# Shaping an antibody interface on a sulfur carrier protein

The target was the molybdopterin synthase sulfur carrier subunit from a Euryarchaeota archaeon: MAEQNARVSVSVVAFGPLKDEIAQNQIVILDNNSTIEHLIRILKIEKWLDQGLTVALNGNRCELSSMLEDGDEVALLPPVSGG

The starting binder was an antibody Fv: VH: EVQLQESGPSLVKPSQTLSLTCSVTGDSVSRHMRSWIRKFPGNKLEYMGYIQLIGLTYYHPSLKSRISITRDTSKNQYYLQLNSVTTEDTATYYCARFPFDYWGQGTSVTVSS VL: DIVLTQSPATLSVTPGDSVSLSCRASQSVDLNLHWYQQKSHESPRLLIKYADERVSGIPSRFSGSGSGTDFTLSINSVETEDFGMYFCQQFKQNPWTFGGGTKLEIK

Here is the predicted structure of the unmutated complex.
Amino acid sequence: MAEQNARVSVSVVAFGPLKDEIAQNQIVILDNNSTIEHLIRILKIEKWLDQGLTVALNGNRCELSSMLEDGDEVALLPPVSGG
Amino acid sequence: EVQLQESGPSLVKPSQTLSLTCSVTGDSVSRHMRSWIRKFPGNKLEYMGYIQLIGLTYYHPSLKSRISITRDTSKNQYYLQLNSVTTEDTATYYCARFPFDYWGQGTSVTVSS
Amino acid sequence: DIVLTQSPATLSVTPGDSVSLSCRASQSVDLNLHWYQQKSHESPRLLIKYADERVSGIPSRFSGSGSGTDFTLSINSVETEDFGMYFCQQFKQNPWTFGGGTKLEIK
């Protein structure tokens, strides 16, 4: 029997070409103690990390190890084309 | 303590614009996604739309041509504007924040001649 | 739009009874479903998050279960303060939608 863990939900906003792969706006539910990296894996967009994806947590650039809290907003900003 | 409070007119005439304010205390209006929800006579709830921290909005498709949600961080307020109202817009209007843990008290608006 | 169908529309009970309220979604919403209580002249009060996680401060007689399309809110031993409206809400797909509600009333 699996134990029930506390969860958090975050609002995800996708920009540019990411909208072809994931919904422009969505709510993602994660286990408590989840990080930006966990979110990236759930969304299956890891390849964008190698391509210069910028992640903003509540309007501020953040690290992959940044922790997520209930009600957070994560903006996913791919690099400009031809960079 | 987080509190949200709706304010605005209780009576609006058809074809006019309904303008409501949500005043936020104990929290920054720009820290959470901010929403407007309404409850019609007969207990039907409708999620009208939201404004995200980055300033982008989502609106219910049935309202998209007449709704605007904006905010003013200096006043710690956000706003609903609903144009061209009809009697079908008579409802109790709520402001709320994501993740839906705090709601305002609601404000009753009647649209009538 | 995802339609949430709540049943029954009205549930008449005596304090001390145990009840179950149903919410059925027209397509899967995974765990993206909340339950609210709303008493007359009050705002909605969040009871259960993510189908089954009771909000801090909500009495233990309230519980939620289900995932996907079929969800249940259970109240063990209804108290007089529990009478009112109960709504489910999905946030899986825009536009986010509410169920039509179940009225819990004294018999």

The site was a face of strands and neighboring loops. The heavy chain covered the target's hydrophobic V13 and F15 and the acidic stretch from D70 to E73, while the light chain sat over target R7, S9, I27 and I29. Residues are numbered sequentially along each chain, with antibody positions marked heavy or light.

All structures and binding outcomes here were predicted from models of the complex, and none was measured. Each round made one or two swaps in the template, meaning the best design up to that point.

## The acidic edge and the F15 patch

Round 1 combined heavy R31M with light D52E, and the pair was predicted to hinder binding severely. Heavy R31 had formed a salt bridge with target D72, whereas methionine only grazed target N58. Light E52 preserved the salt bridge to target R7. The missing positive charge was the likelier culprit, though the swaps were not tried separately.

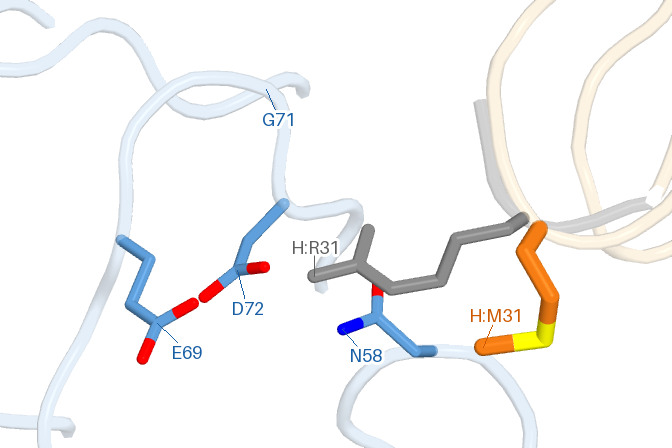
Heavy R31M near target N58, G71 and D72, with the old side chain in gray, the new one in orange and target residues in blue. Throughout, dashed lines are the polar contacts of just the one model drawn; a bond that most other predictions lack is treated as absent in the text.

Round 2 tried heavy I54S, which was expected to come out behind the template. Serine kept the backbone hydrogen bond to target E73 but gave up isoleucine's packing against target V13 and F15. That patch apparently needed a nonpolar partner.

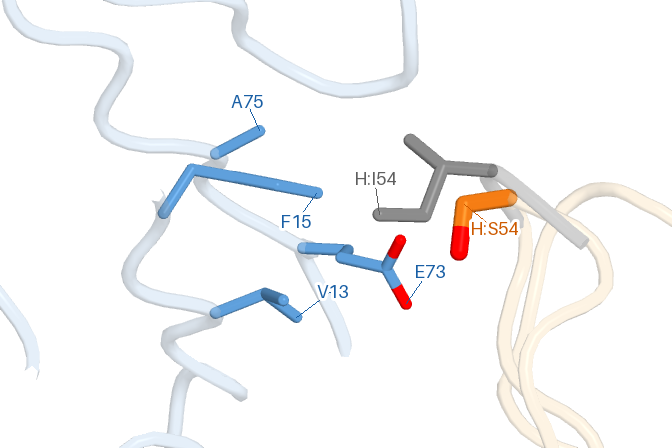
Heavy I54S beside target V13, F15 and E73.

## The light chain over R7 and I29

With heavy M33L and light Y50E in round 3, predicted association was on par with the template. Heavy 33 hardly reached the target either way. Light Y50 had lain against target R7, S9 and I29 and hydrogen-bonded to S9 and D70. Glutamate gained a salt bridge to R7 but put its negative charge near D70, and those effects may have canceled. Neither swap was kept.

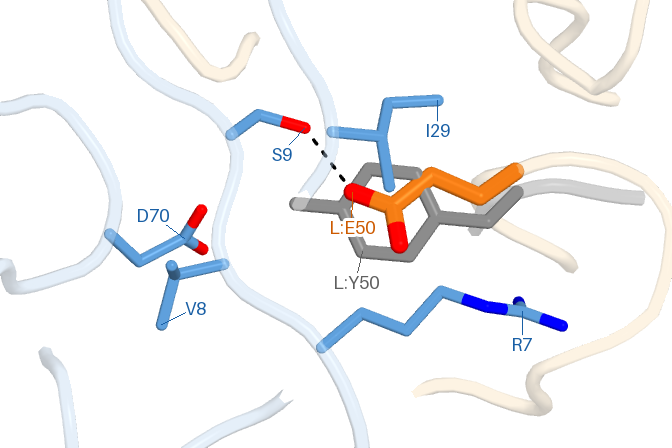
Light Y50E among target R7, S9, I29 and D70.

In round 4, light L31P with light D52Y was binding-neutral in the model. Proline settled against target I29, which leucine had only brushed. Tyrosine replaced the salt bridge to target R7 with packing and a hydrogen bond. This looked like an even trade, and the template stayed unchanged.

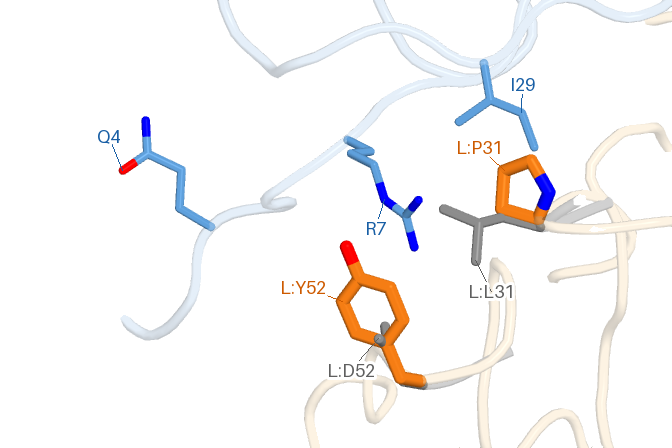
Light L31P and D52Y near target R7 and I29.

Round 5 made light Y50V, which was predicted to finish ahead of the template. Valine dropped tyrosine's hydrogen bonds to target S9 and D70 but still rested on R7 and I29, and light L31 now packed against R7 too. A compact side chain may have let the surfaces fit together better, outweighing the polar contacts lost. This design became the template.

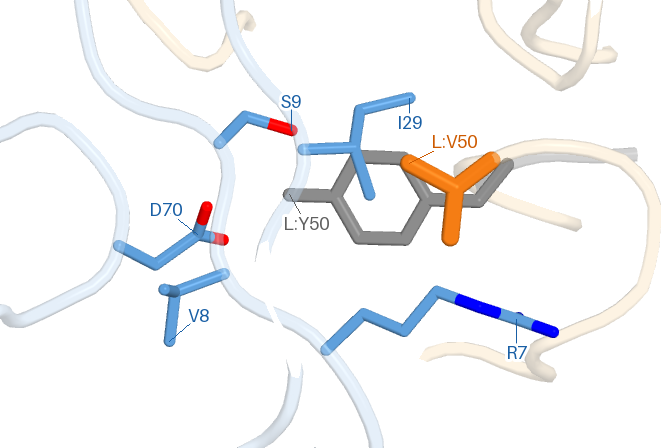
Light Y50V facing target R7, S9, I29 and D70.

For light V50W in round 6, modelled association was disfavored relative to the new template. Tryptophan added contact with target S9, and heavy Q52 gained a hydrogen bond to target S11. However, light L31 lost its packing on target R7, and light F91 its packing on I29. The large ring seemed to crowd out its neighbors.

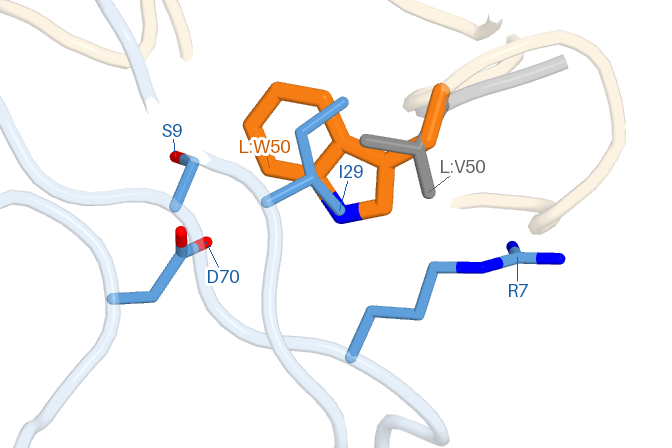
Light V50W against target R7, S9 and I29.

Round 7's swap, light F91W, was predicted to hinder binding. Tryptophan covered target I27 and I29 as phenylalanine had, and also reached S9. Meanwhile, light L31 came off target R7, and light N32 lost a hydrogen bond to the backbone of target I27. The extra bulk probably disturbed the adjacent loop.

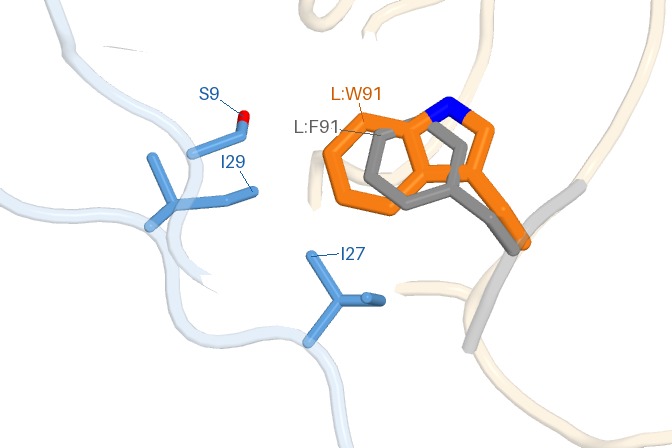
Light F91W over target S9, I27 and I29.

## Around G71, I27 and N58

Round 8 introduced heavy H32Y, which was expected to come out ahead of the template. Histidine had only skimmed target G71, while tyrosine packed against it. Glycine has no side chain, so its exposed backbone plausibly offered a good seat for the larger ring. Heavy F98 lost contact with target V10, but the swap was carried forward.

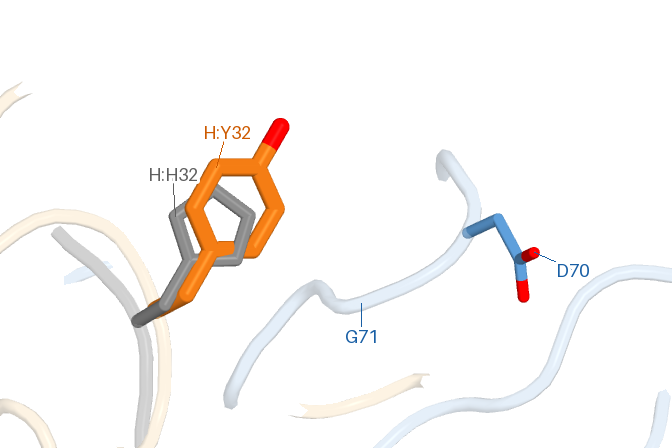
Heavy H32Y next to target D70 and G71.

With light N32P and light F91W in round 9, computed association was less favorable than the template's. Proline still touched target I29 but could not supply asparagine's hydrogen bond to the I27 backbone. Tryptophan again extended to target S9. New packing by heavy R31 and light L31 did not compensate. Since F91W had already fared poorly alone, proline's share was unclear.

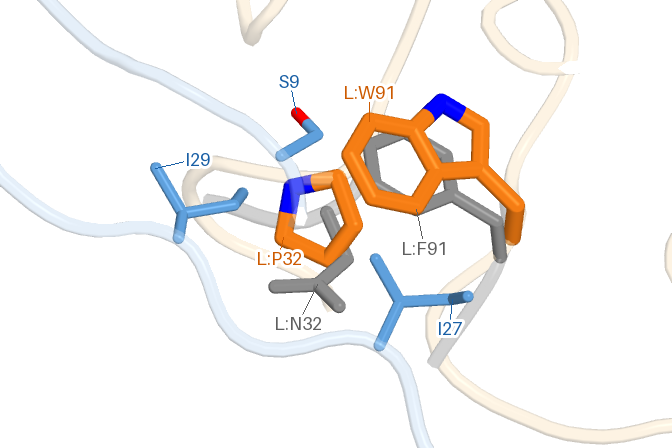
Light N32P and F91W beside target S9, I27 and I29.

In round 10, heavy L53R hindered predicted binding. Arginine retained leucine's contacts with target N58 and E73 and added a hydrogen bond to the N58 backbone, while heavy Q52 gained one to target S11. These contacts did not explain the decline, although arginine notably formed no salt bridge with E73.

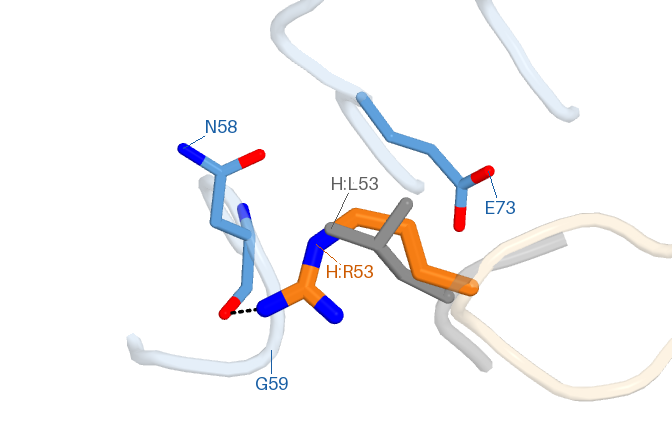
Heavy L53R near target N58, G59 and E73.

## The heavy-chain loops from F15 to D72

Round 11 paired heavy Q52L with heavy I54V, and the design was predicted to land ahead of the template. Glutamine had hydrogen-bonded to target N25, whereas leucine packed across V13, N25 and E73. Valine let go of target V13 but kept F15 and the backbone bond to E73. New hydrogen bonds also joined heavy Y50 to target N25 and heavy R31 to target N58. The pair seemed to share out the hydrophobic patch well, though neither could be credited alone. Both entered the template.

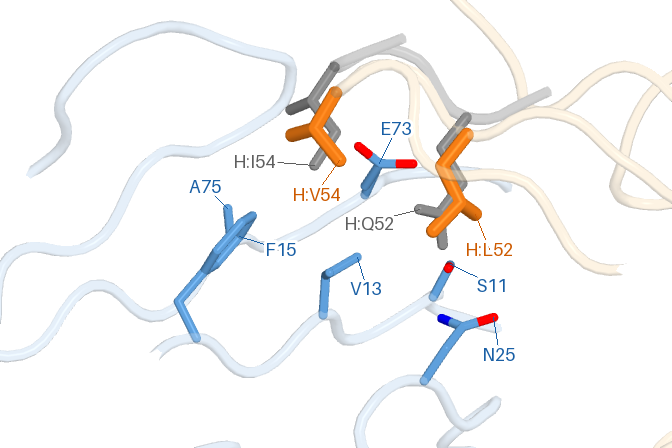
Heavy Q52L and I54V against target V13, F15, N25 and E73.

For heavy Y32D in round 12, association was strongly disfavored in the model. Aspartate scarcely reached target G71, and heavy R31 lost its salt bridge to target D72 and its hydrogen bond to N58. Heavy L52 also slipped off target E73. Trading a ring for a negative charge beside this acidic loop probably unsettled the whole edge.

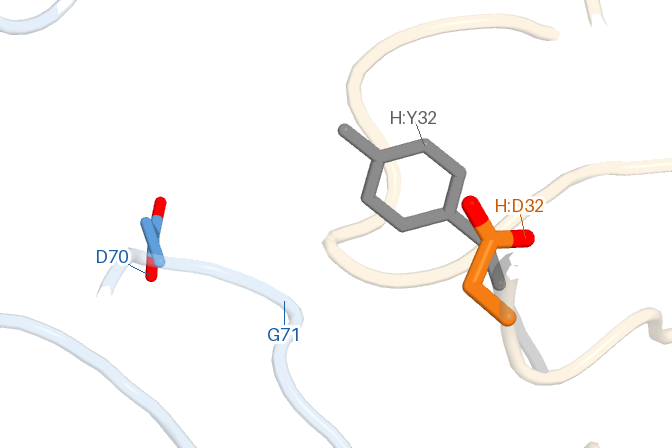
Heavy Y32D by target D70 and G71.

Round 13 combined heavy V54E with light L31F, which were predicted to hinder binding badly. Glutamate still touched target F15, but it lost the backbone bond to E73 and sat close to that residue's like charge. Phenylalanine gave up leucine's packing on target R7, and light N32 lost its bond to the target I27 backbone. Repulsion was a plausible cause, but either swap could have contributed.

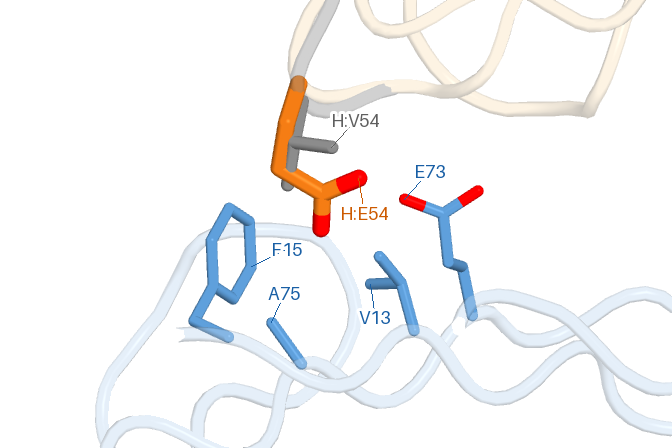
Heavy V54E near target V13, F15 and E73.

Heavy L52G, in round 14, was expected to fall behind the template. Glycine left leucine's place on target V13 and N25 empty and made only slight contact with E73. Heavy Y50 lost its hydrogen bond to N25, and heavy V54 came away from target F15. Leucine apparently supported its neighbors as well as filling space.

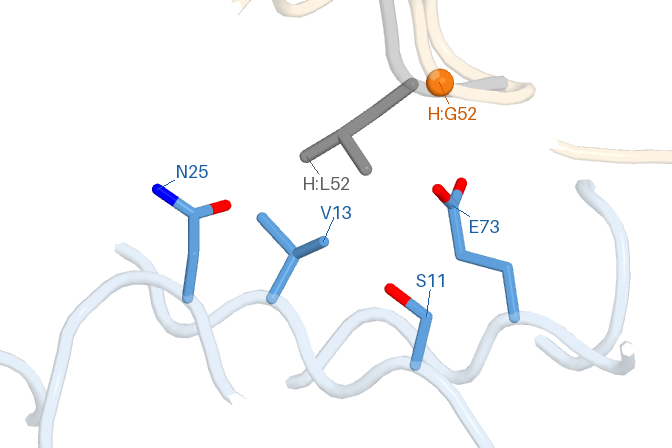
Heavy L52G facing target V13, N25 and E73.

## The light chain along I27 and I29

With light V50A in round 15, predicted association matched the template's. Alanine kept contact with target I29 and exchanged valine's packing on R7 for a backbone hydrogen bond to it. This fit the idea that smallness mattered more here than exact shape. Valine stayed.

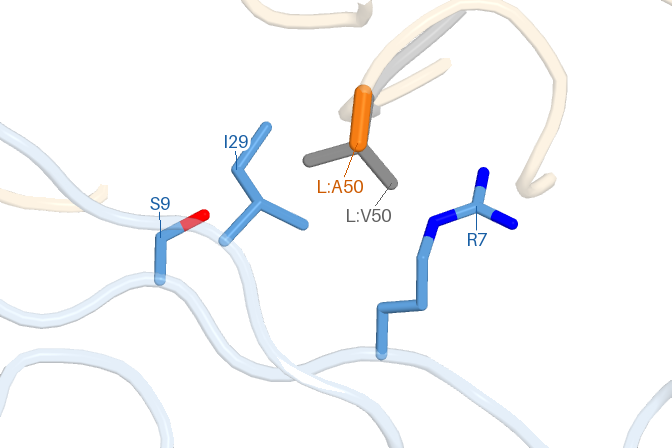
Light V50A beside target R7, S9 and I29.

In round 16, light F91L was predicted to be binding-neutral. Leucine held on to target I27 but no longer reached I29, which suggested that an aromatic ring was not essential. Phenylalanine was retained.

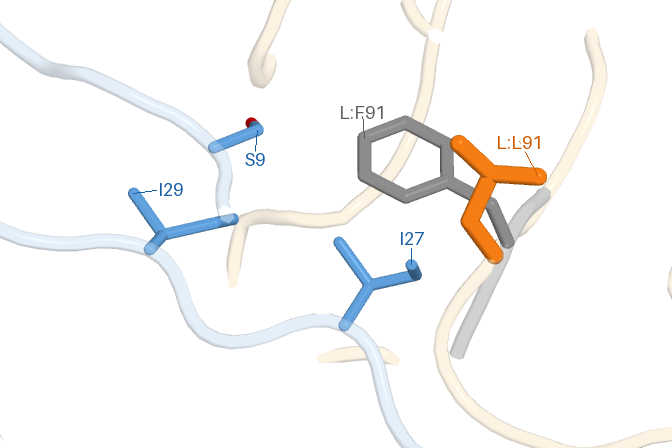
Light F91L near target S9, I27 and I29.

## The whole interface

The best design came from round 11 and carried light Y50V with heavy H32Y, Q52L and I54V. Its predicted binding was far better than the starting antibody's, and its interface was modelled with confidence.

Its sequences were: VH: EVQLQESGPSLVKPSQTLSLTCSVTGDSVSRYMRSWIRKFPGNKLEYMGYILLVGLTYYHPSLKSRISITRDTSKNQYYLQLNSVTTEDTATYYCARFPFDYWGQGTSVTVSS VL: DIVLTQSPATLSVTPGDSVSLSCRASQSVDLNLHWYQQKSHESPRLLIKVADERVSGIPSRFSGSGSGTDFTLSINSVETEDFGMYFCQQFKQNPWTFGGGTKLEIK

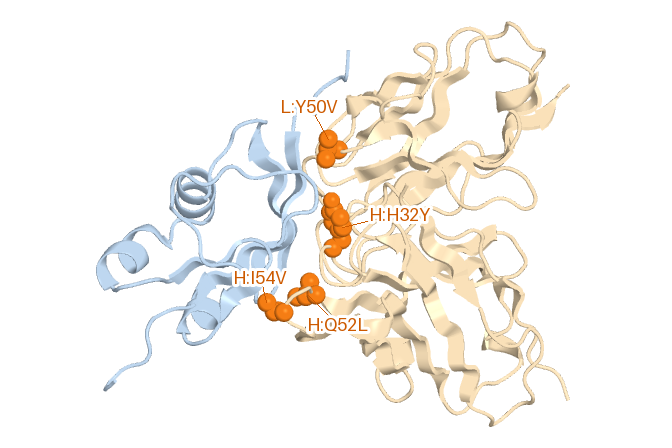
The final complex, with the target in pale blue, the binder in pale orange and side chains changed from the start as orange spheres.

## What this target wants

On the acidic edge, the predictions favored tyrosine at heavy 32 against target G71, alongside arginine at heavy 31 to pair with D72. Over target V13, F15 and E73, they favored aliphatic side chains: leucine at heavy 52 and 53, and valine or isoleucine at heavy 54.

Across target R7, I27 and I29, they favored a small nonpolar residue at light 50, either valine or alanine, and phenylalanine or leucine at light 91. The best model also kept light N32 bonded to the target I27 backbone and light D52 paired with R7. Heavy F98, P99 and L56 and light K49, E53 and W96 contributed contacts too, but were never varied.

The predictions argued against tryptophan at light 50 or 91, arginine at heavy 53, and stripping heavy 52 or 54 down to glycine or serine. The steepest predicted losses came in designs that removed heavy R31 or placed an acid at heavy 32 or 54. Overall, the models favored close nonpolar packing that left neighboring contacts intact, with no added negative charge facing the target's D70 to E73 stretch.